Fitting a minibinder to a Sphingomonas PqqD family protein

The surface covered by the binder lay mostly on the target's beta strands and reached onto a neighbouring helix. The target was a PqqD family protein from Sphingomonas sp., possibly a single domain of it, and the binder had 85 residues. All structures and binding effects described here came from computation, and none was measured in a laboratory.

Target sequence: MPLLGRPGTTREGRNRMLALSSRVVRAHEPLSTEVHGETIMMDSQLGRYVNLDGVATAIWRELAEPIDVATLCDRLQARYAGDSETIRRDVLAFAAQLIENGLVRELD

Starting binder: MEEDESFSASEFIKAVRRAYDEILENPNPESVEEYLKKLLDLMKSYRPPSGGPGNNPMNVVDFDEEDSKILQEIFEELHKKLKKS

Here is the predicted structure of the unmutated complex.
């Protein structure tokens, strides 16, 4: 899983940082379908067509209901041979990416 | 005419319409799944010009309002066929 270590802009603008205690959930329910363990979705509210790989699909499944990032990471441990810190970092980065693209929101 | 940065998006729309027309000609569950796989492959091959580093777990393609309506209609019909299959 490639690392996208930039959680967003850190200029004088607003900056959102997720933590393991952050609770996240899908911002809305775009039409989606799974094909061979990957996801195709059409987000008509945002005019976006989105493709998620197998890892991202697993994360997206968990986001149908509110969940804290720590719990999400625990659920992903069984799928990856990486250490806990690597999984946490990757999940935080991807969740931030989902928020940046309007697919996920933070409940706090 | 103004230059449209979505040149690849127009080709994607044409490919999606062609795939959808093929599903209409042969509307069975196996055909729908195969065409969704083709759409997935097309989306993976359509990379934004300002692509990010390495492989991304999420590929996002933005479309203008007119193209978005077309894709939404096609996707809704495909989704219905998958549910009924």

The binder's single strand paired with the target's backbone at G47, Y49 and N51, while its second and third helices lay across target L31 to S44. Every mutation below was made in the binder, and each variant was compared with the baseline, the best design up to that point.

Provided L40R was present, the binder's grip was predicted to stay about the same, so the baseline stood. In the second helix, leucine had rested against target E38, I40 and N51. Arginine formed a salt bridge with E38 but left I40, perhaps an even trade of nonpolar contact for charge pairing.

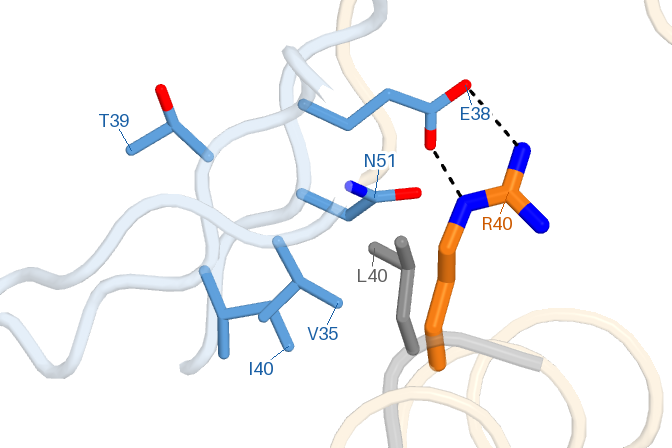
L40R near target E38, I40 and N51, with the old side chain gray, the new one orange and target residues blue. Throughout, dashed lines are the polar contacts of just the one model drawn; the description keeps to bonds found in a majority of the models.

With M43W, the modelled complex remained about as stable, and the mutation was not kept. Methionine, a turn further along that helix, had touched target Y49, V50 and N51. Tryptophan held Y49 and N51 but lost V50, so the extra bulk apparently fitted without adding anything.

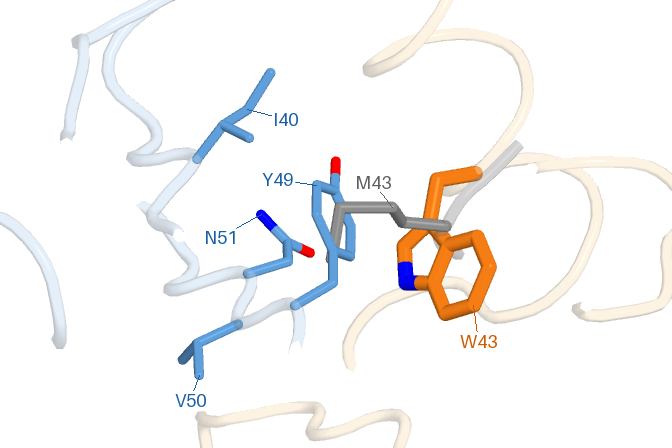
M43W beside target Y49, V50 and N51.

If K37D, M58L and Q72R were made, binding was expected to be poorer, and they were dropped. The variant could not be placed reliably. Binder K37 had touched target H36 and binder Q72 target S44, while M58, on the strand, had nestled among target V50, L52, F94, Q97, L98 and N101. Branched leucine might have fitted there less well than flexible methionine, though any of the three could have been responsible.

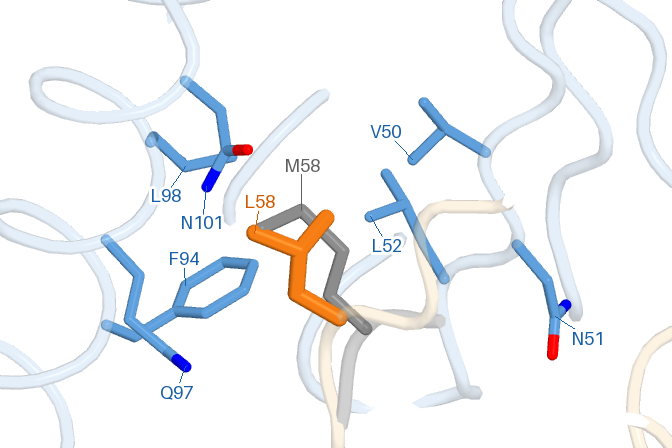
M58L among target V50, F94, L98 and N101.

Provided V60K and F75I were present, the predicted hold loosened, and both were discarded. No dependable pose emerged. Lysine put a positive charge where valine had met target R48 and V50. Isoleucine removed a third-helix ring that had spanned target L31, S32, T33, I40, M42 and Y49. Either was a plausible cost.

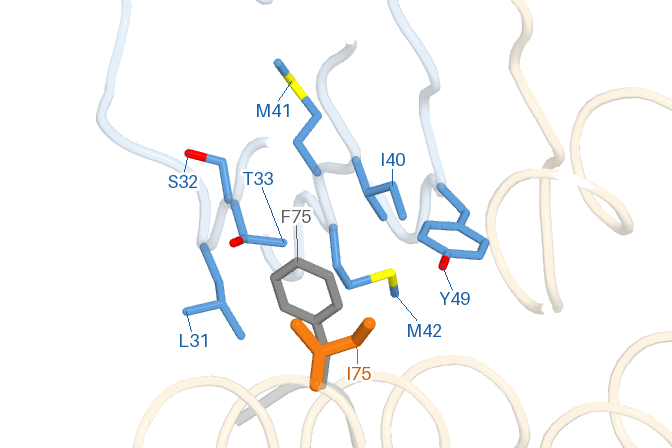
F75I facing target L31, T33, I40, M42 and Y49.

Owing to M43Q and M58E, the complex was predicted to weaken, and the baseline stayed. Its geometry was again uncertain. Both mutations made a methionine polar, and glutamate may have been particularly awkward in the largely nonpolar pocket around target V50, F94 and L98.

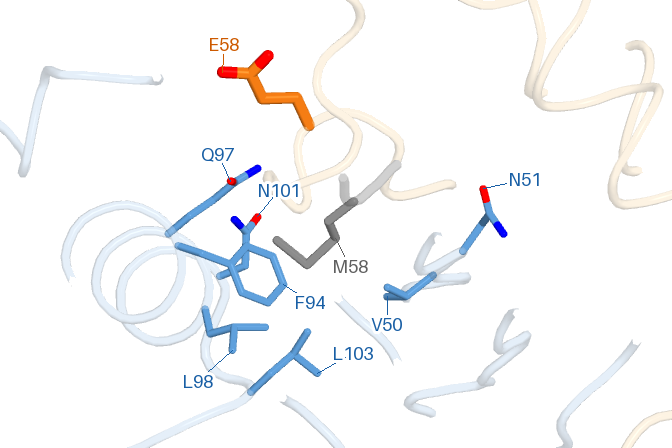
M58E near target V50, F94 and L98, with the variant superimposed on the baseline's pose.

If E33V, Q72Y and F75W were made, predicted binding was comparable, and none was retained. Binder position 33 lost its faint contact with target V35 and H36, and tyrosine met target S44 as glutamine had. Tryptophan kept target L31, M42 and Y49 but left S32, T33 and I40, suggesting that another aromatic ring could serve here.

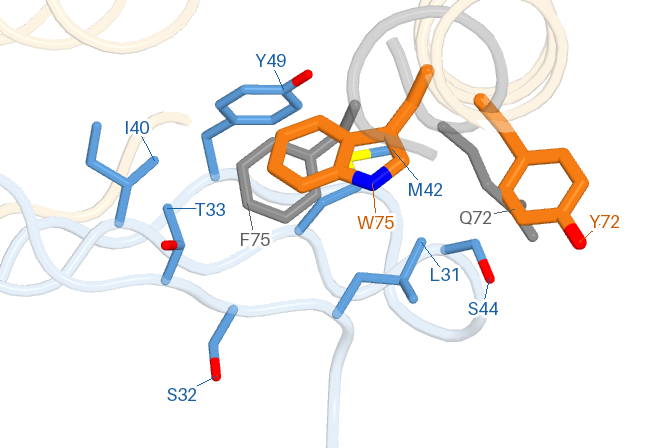
F75W and Q72Y near target L31, M42, S44 and Y49.

Provided F63L and H79V were present, the hold was predicted to tighten, and this variant became the baseline. Just past the binder's strand, leucine kept the backbone hydrogen bond to target G47 and shifted its side-chain contact from Y49 to M42. In the third helix, valine gave up histidine's hydrogen bond to the backbone of target S32 and settled against L31 and T33. Better nonpolar fit at either site could have explained the gain.

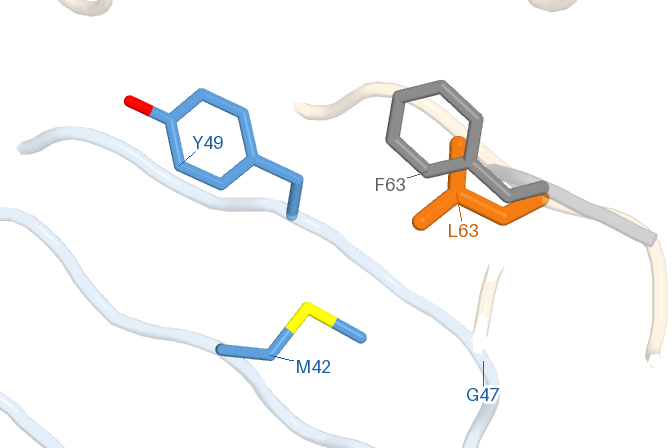
F63L beside target M42, G47 and Y49.

With E33Q, D62L and E76W, the modelled complex weakened, so they were set aside. Binder Q33 made no lasting contact, and tryptophan touched target L31 as glutamate had. On the strand, leucine still lay against target R48 but could not replace aspartate's salt bridge, the likeliest source of the loss.

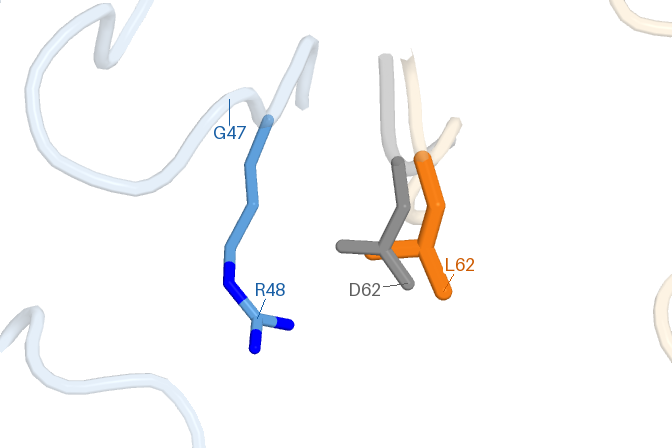
D62L next to target G47 and R48.

If I23F, E34K and L40R were made, binding was expected to improve, and all three were carried forward. Binder positions 23 and 34 had no persistent target contact before or after. Arginine only grazed target V35, H36, E38, I40 and N51, where leucine had sat against V35, I40 and N51. L40R alone had been neutral earlier, and the contacts did not explain this gain.

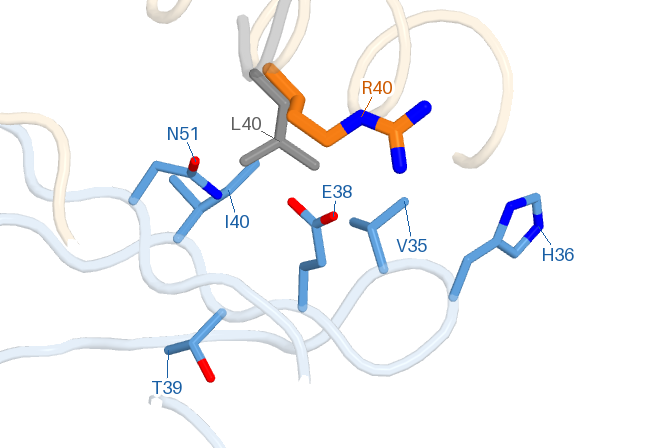
L40R near target V35, H36, E38, I40 and N51.

Provided L82Y was present, the predicted grip tightened, giving a new baseline. Leucine, at the end of the third helix, had brushed target T33, and tyrosine made no regular contact. The benefit may have been indirect, since binder V79 regained target T33, binder K80 reached target L31 and binder L63 met target Y49.

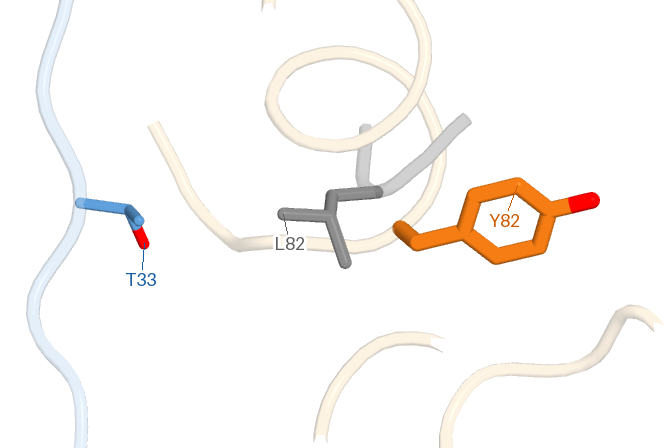
L82Y near target T33.

Owing to R40Y and L63R, the complex was predicted to weaken sharply, and both were rejected. No trustworthy pose was obtained. Tyrosine removed the positive charge beside target E38, while arginine put one where leucine had touched target Y49, close to target R48. Either could have been unfavorable.

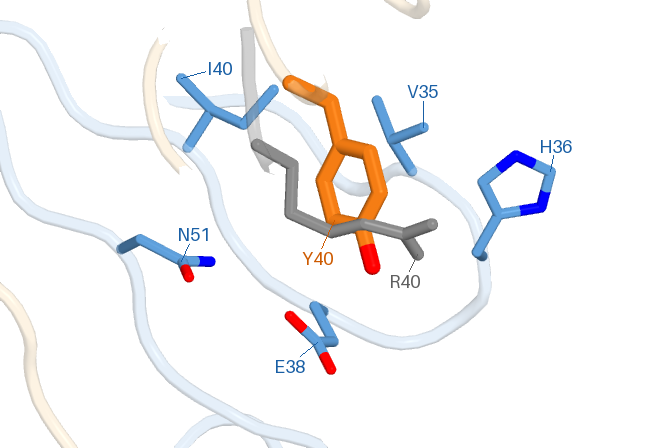
R40Y near target E38, I40 and N51.

If L36F was made, predicted binding was better, and the baseline took it on. Leucine, in the second helix, had touched target T33, V35 and I40, whereas phenylalanine rested on T33 and I40. It gained no new partner, so the broad ring may simply have covered this patch more snugly.

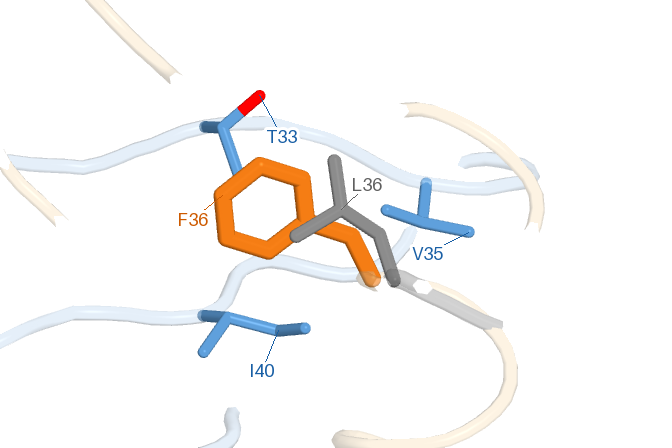
L36F against target T33, V35 and I40.

Provided F36I and L39I were present, the modelled hold loosened greatly, and neither was kept. Binder I36 touched target T33, V35 and I40 but lacked the ring, and binder I39 kept target Y49 while losing I40. Isoleucine also suits helices less well than leucine, which may have added to the cost.

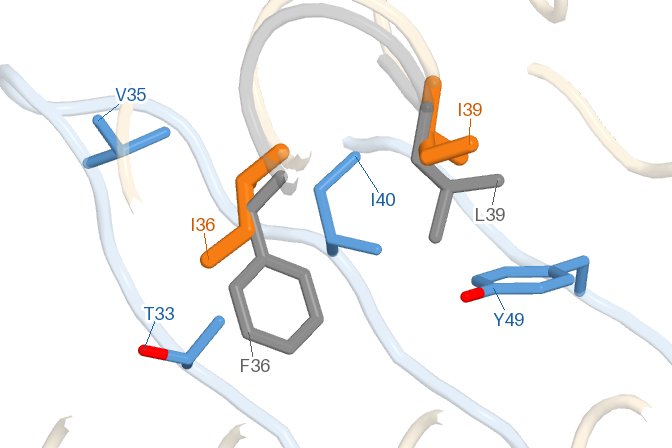
F36I and L39I facing target T33, V35, I40 and Y49.

With P57W, L71I and V79H, the predicted complex was far weaker, leaving the baseline unchanged. In the loop before the strand, tryptophan kept proline's contacts with target D53 and F94 and spread onto V55, I59, D90 and V91. Binder position 71 still met target Y49, while histidine traded target T33 for L31 and a hydrogen bond to the S32 backbone. The wider footprint did not rescue the variant, possibly because proline's rigidity or valine's fit mattered more.

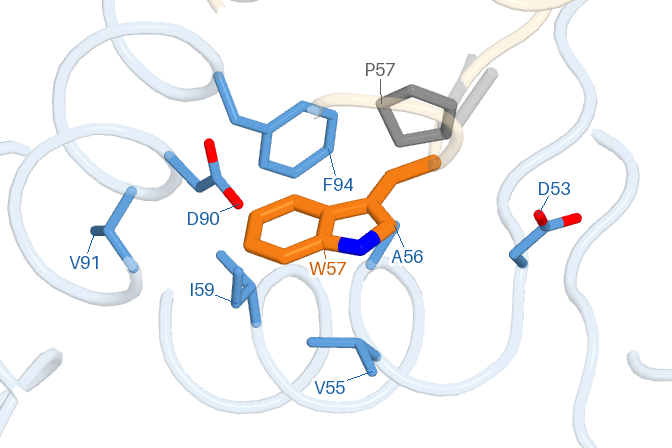
P57W near target D53, V55, I59, D90, V91 and F94.

If K38D, V60I and Q72E were made, binding was expected to be better, and they entered the baseline. Binder position 38 stayed clear of the target. On the strand, isoleucine kept target R48 and V50 and also reached N101. Glutamate left target M42, touched L31 and hydrogen-bonded to S44, while binder R40 formed a salt bridge with target E38. The credit could not be divided among the mutations.

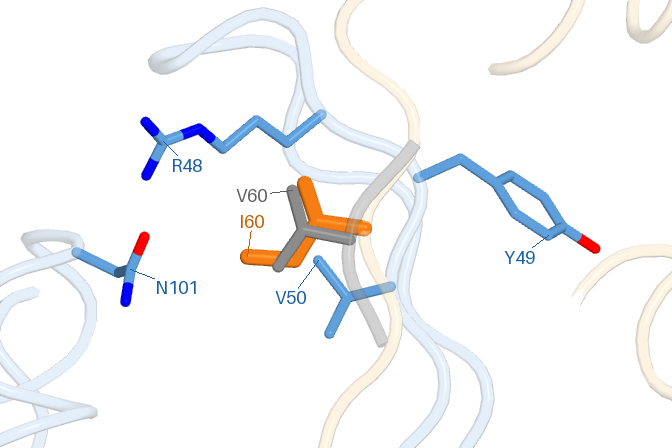
V60I beside target R48, V50 and N101.

Provided K83E was present, the predicted grip held about steady, and the baseline was retained. Lysine, near the binder's C terminus, had touched target T33 and hydrogen-bonded to the E34 backbone. Glutamate lost both, suggesting that these peripheral contacts counted for little.

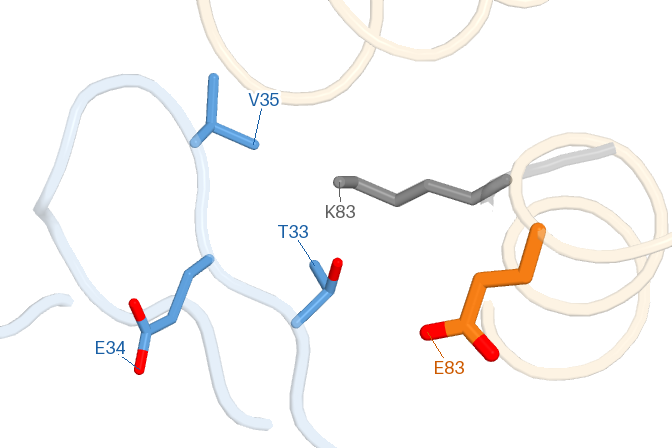
K83E near target T33, E34 and V35.

Owing to F12L, P57Q and L63Y, the modelled complex weakened greatly, and they were dropped. Leucine, in the first helix, still touched target Y49, and glutamine kept target D53 and F94. Tyrosine extended from target M42 onto G47, R48 and Y49, but the binder lost its salt bridge from R40 to target E38 and its hydrogen bond from E72 to target S44. Crowding or a looser loop may have disturbed the fit.

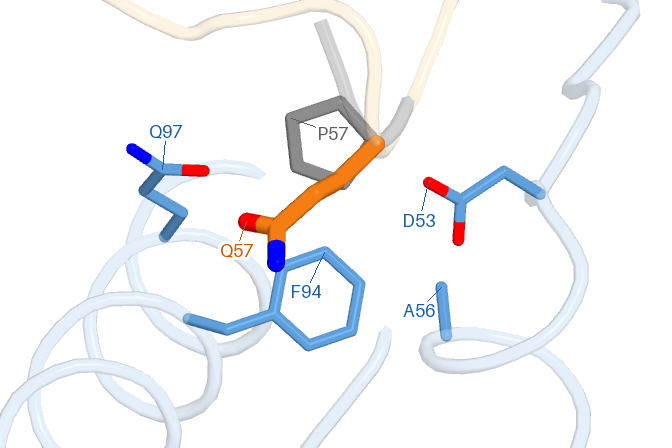
P57Q near target D53, A56, F94 and Q97.

If F36L, K44R and S68Q were made, predicted binding was far poorer, so none was adopted. Leucine touched target T33, V35 and I40, as phenylalanine now did, and arginine preserved lysine's salt bridge with target E38. Glutamine firmed up serine's faint contact with target M42 and G47 and hydrogen-bonded to the S44 backbone. The contacts showed no clear cause, though F36L reversed an earlier gain.

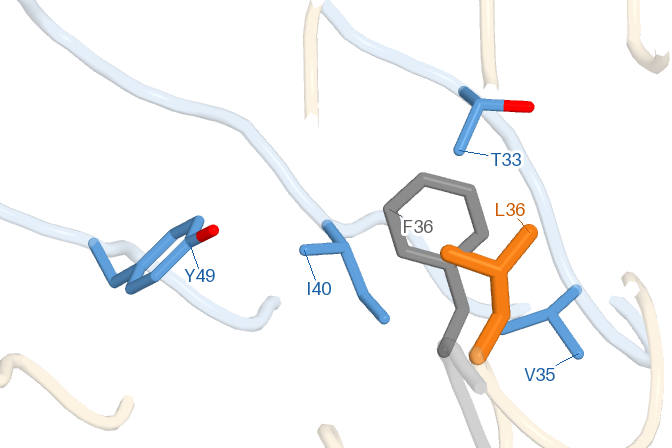
F36L facing target T33, V35 and I40.

Provided F36L and M43I were present, the hold was predicted to loosen, and the baseline stood. Leucine again kept the ring's partners, while isoleucine held target Y49 and N51 but lost V50. Tryptophan had lost V50 without penalty, which made the missing ring the stronger suspect.

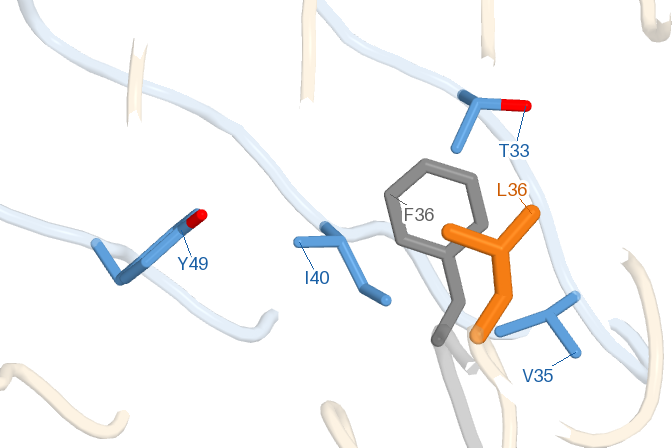
F36L beside target T33, V35, I40 and Y49.

The best design overall was the baseline that took up K38D, V60I and Q72E, and it also carried I23F, E34K, L36F, L40R, F63L, H79V and L82Y. It was predicted to bind far better than the starting binder, with a confidently modelled interface.

Final binder: MEEDESFSASEFIKAVRRAYDEFLENPNPESVEKYFKDLRDLMKSYRPPSGGPGNNPMNIVDLDEEDSKILEEIFEELVKKYKKS

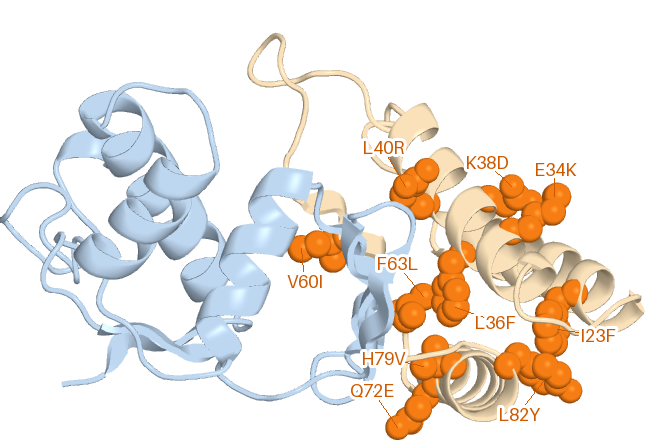
The final complex, with the target pale blue, the binder pale orange and side chains that differ from the start as orange spheres.

The predictions favored a binder strand paired with target G47 to D53 and flanked by nonpolar side chains. Along it they favored methionine at binder position 58, in the pocket by target V50 and L98, with proline at 57, isoleucine at 60 and leucine at 63, although these were only tested in combination. On the helices they favored phenylalanine at 36 over target T33 and I40, methionine or tryptophan at 43, an aromatic ring at 75, valine at 79 and, apparently indirectly, tyrosine at 82. The polar contacts retained were binder R40 and K44 with target E38, binder D62 with target R48, and binder E72 with target S44.

The predictions weighed against variants that removed the ring at binder position 36 or 75, replaced P57 or M58, or put a positive charge at 60 or 63 or a leucine at 62, near target R48. Most of these warnings came from grouped mutations, and touching more of the target did not by itself improve predicted binding.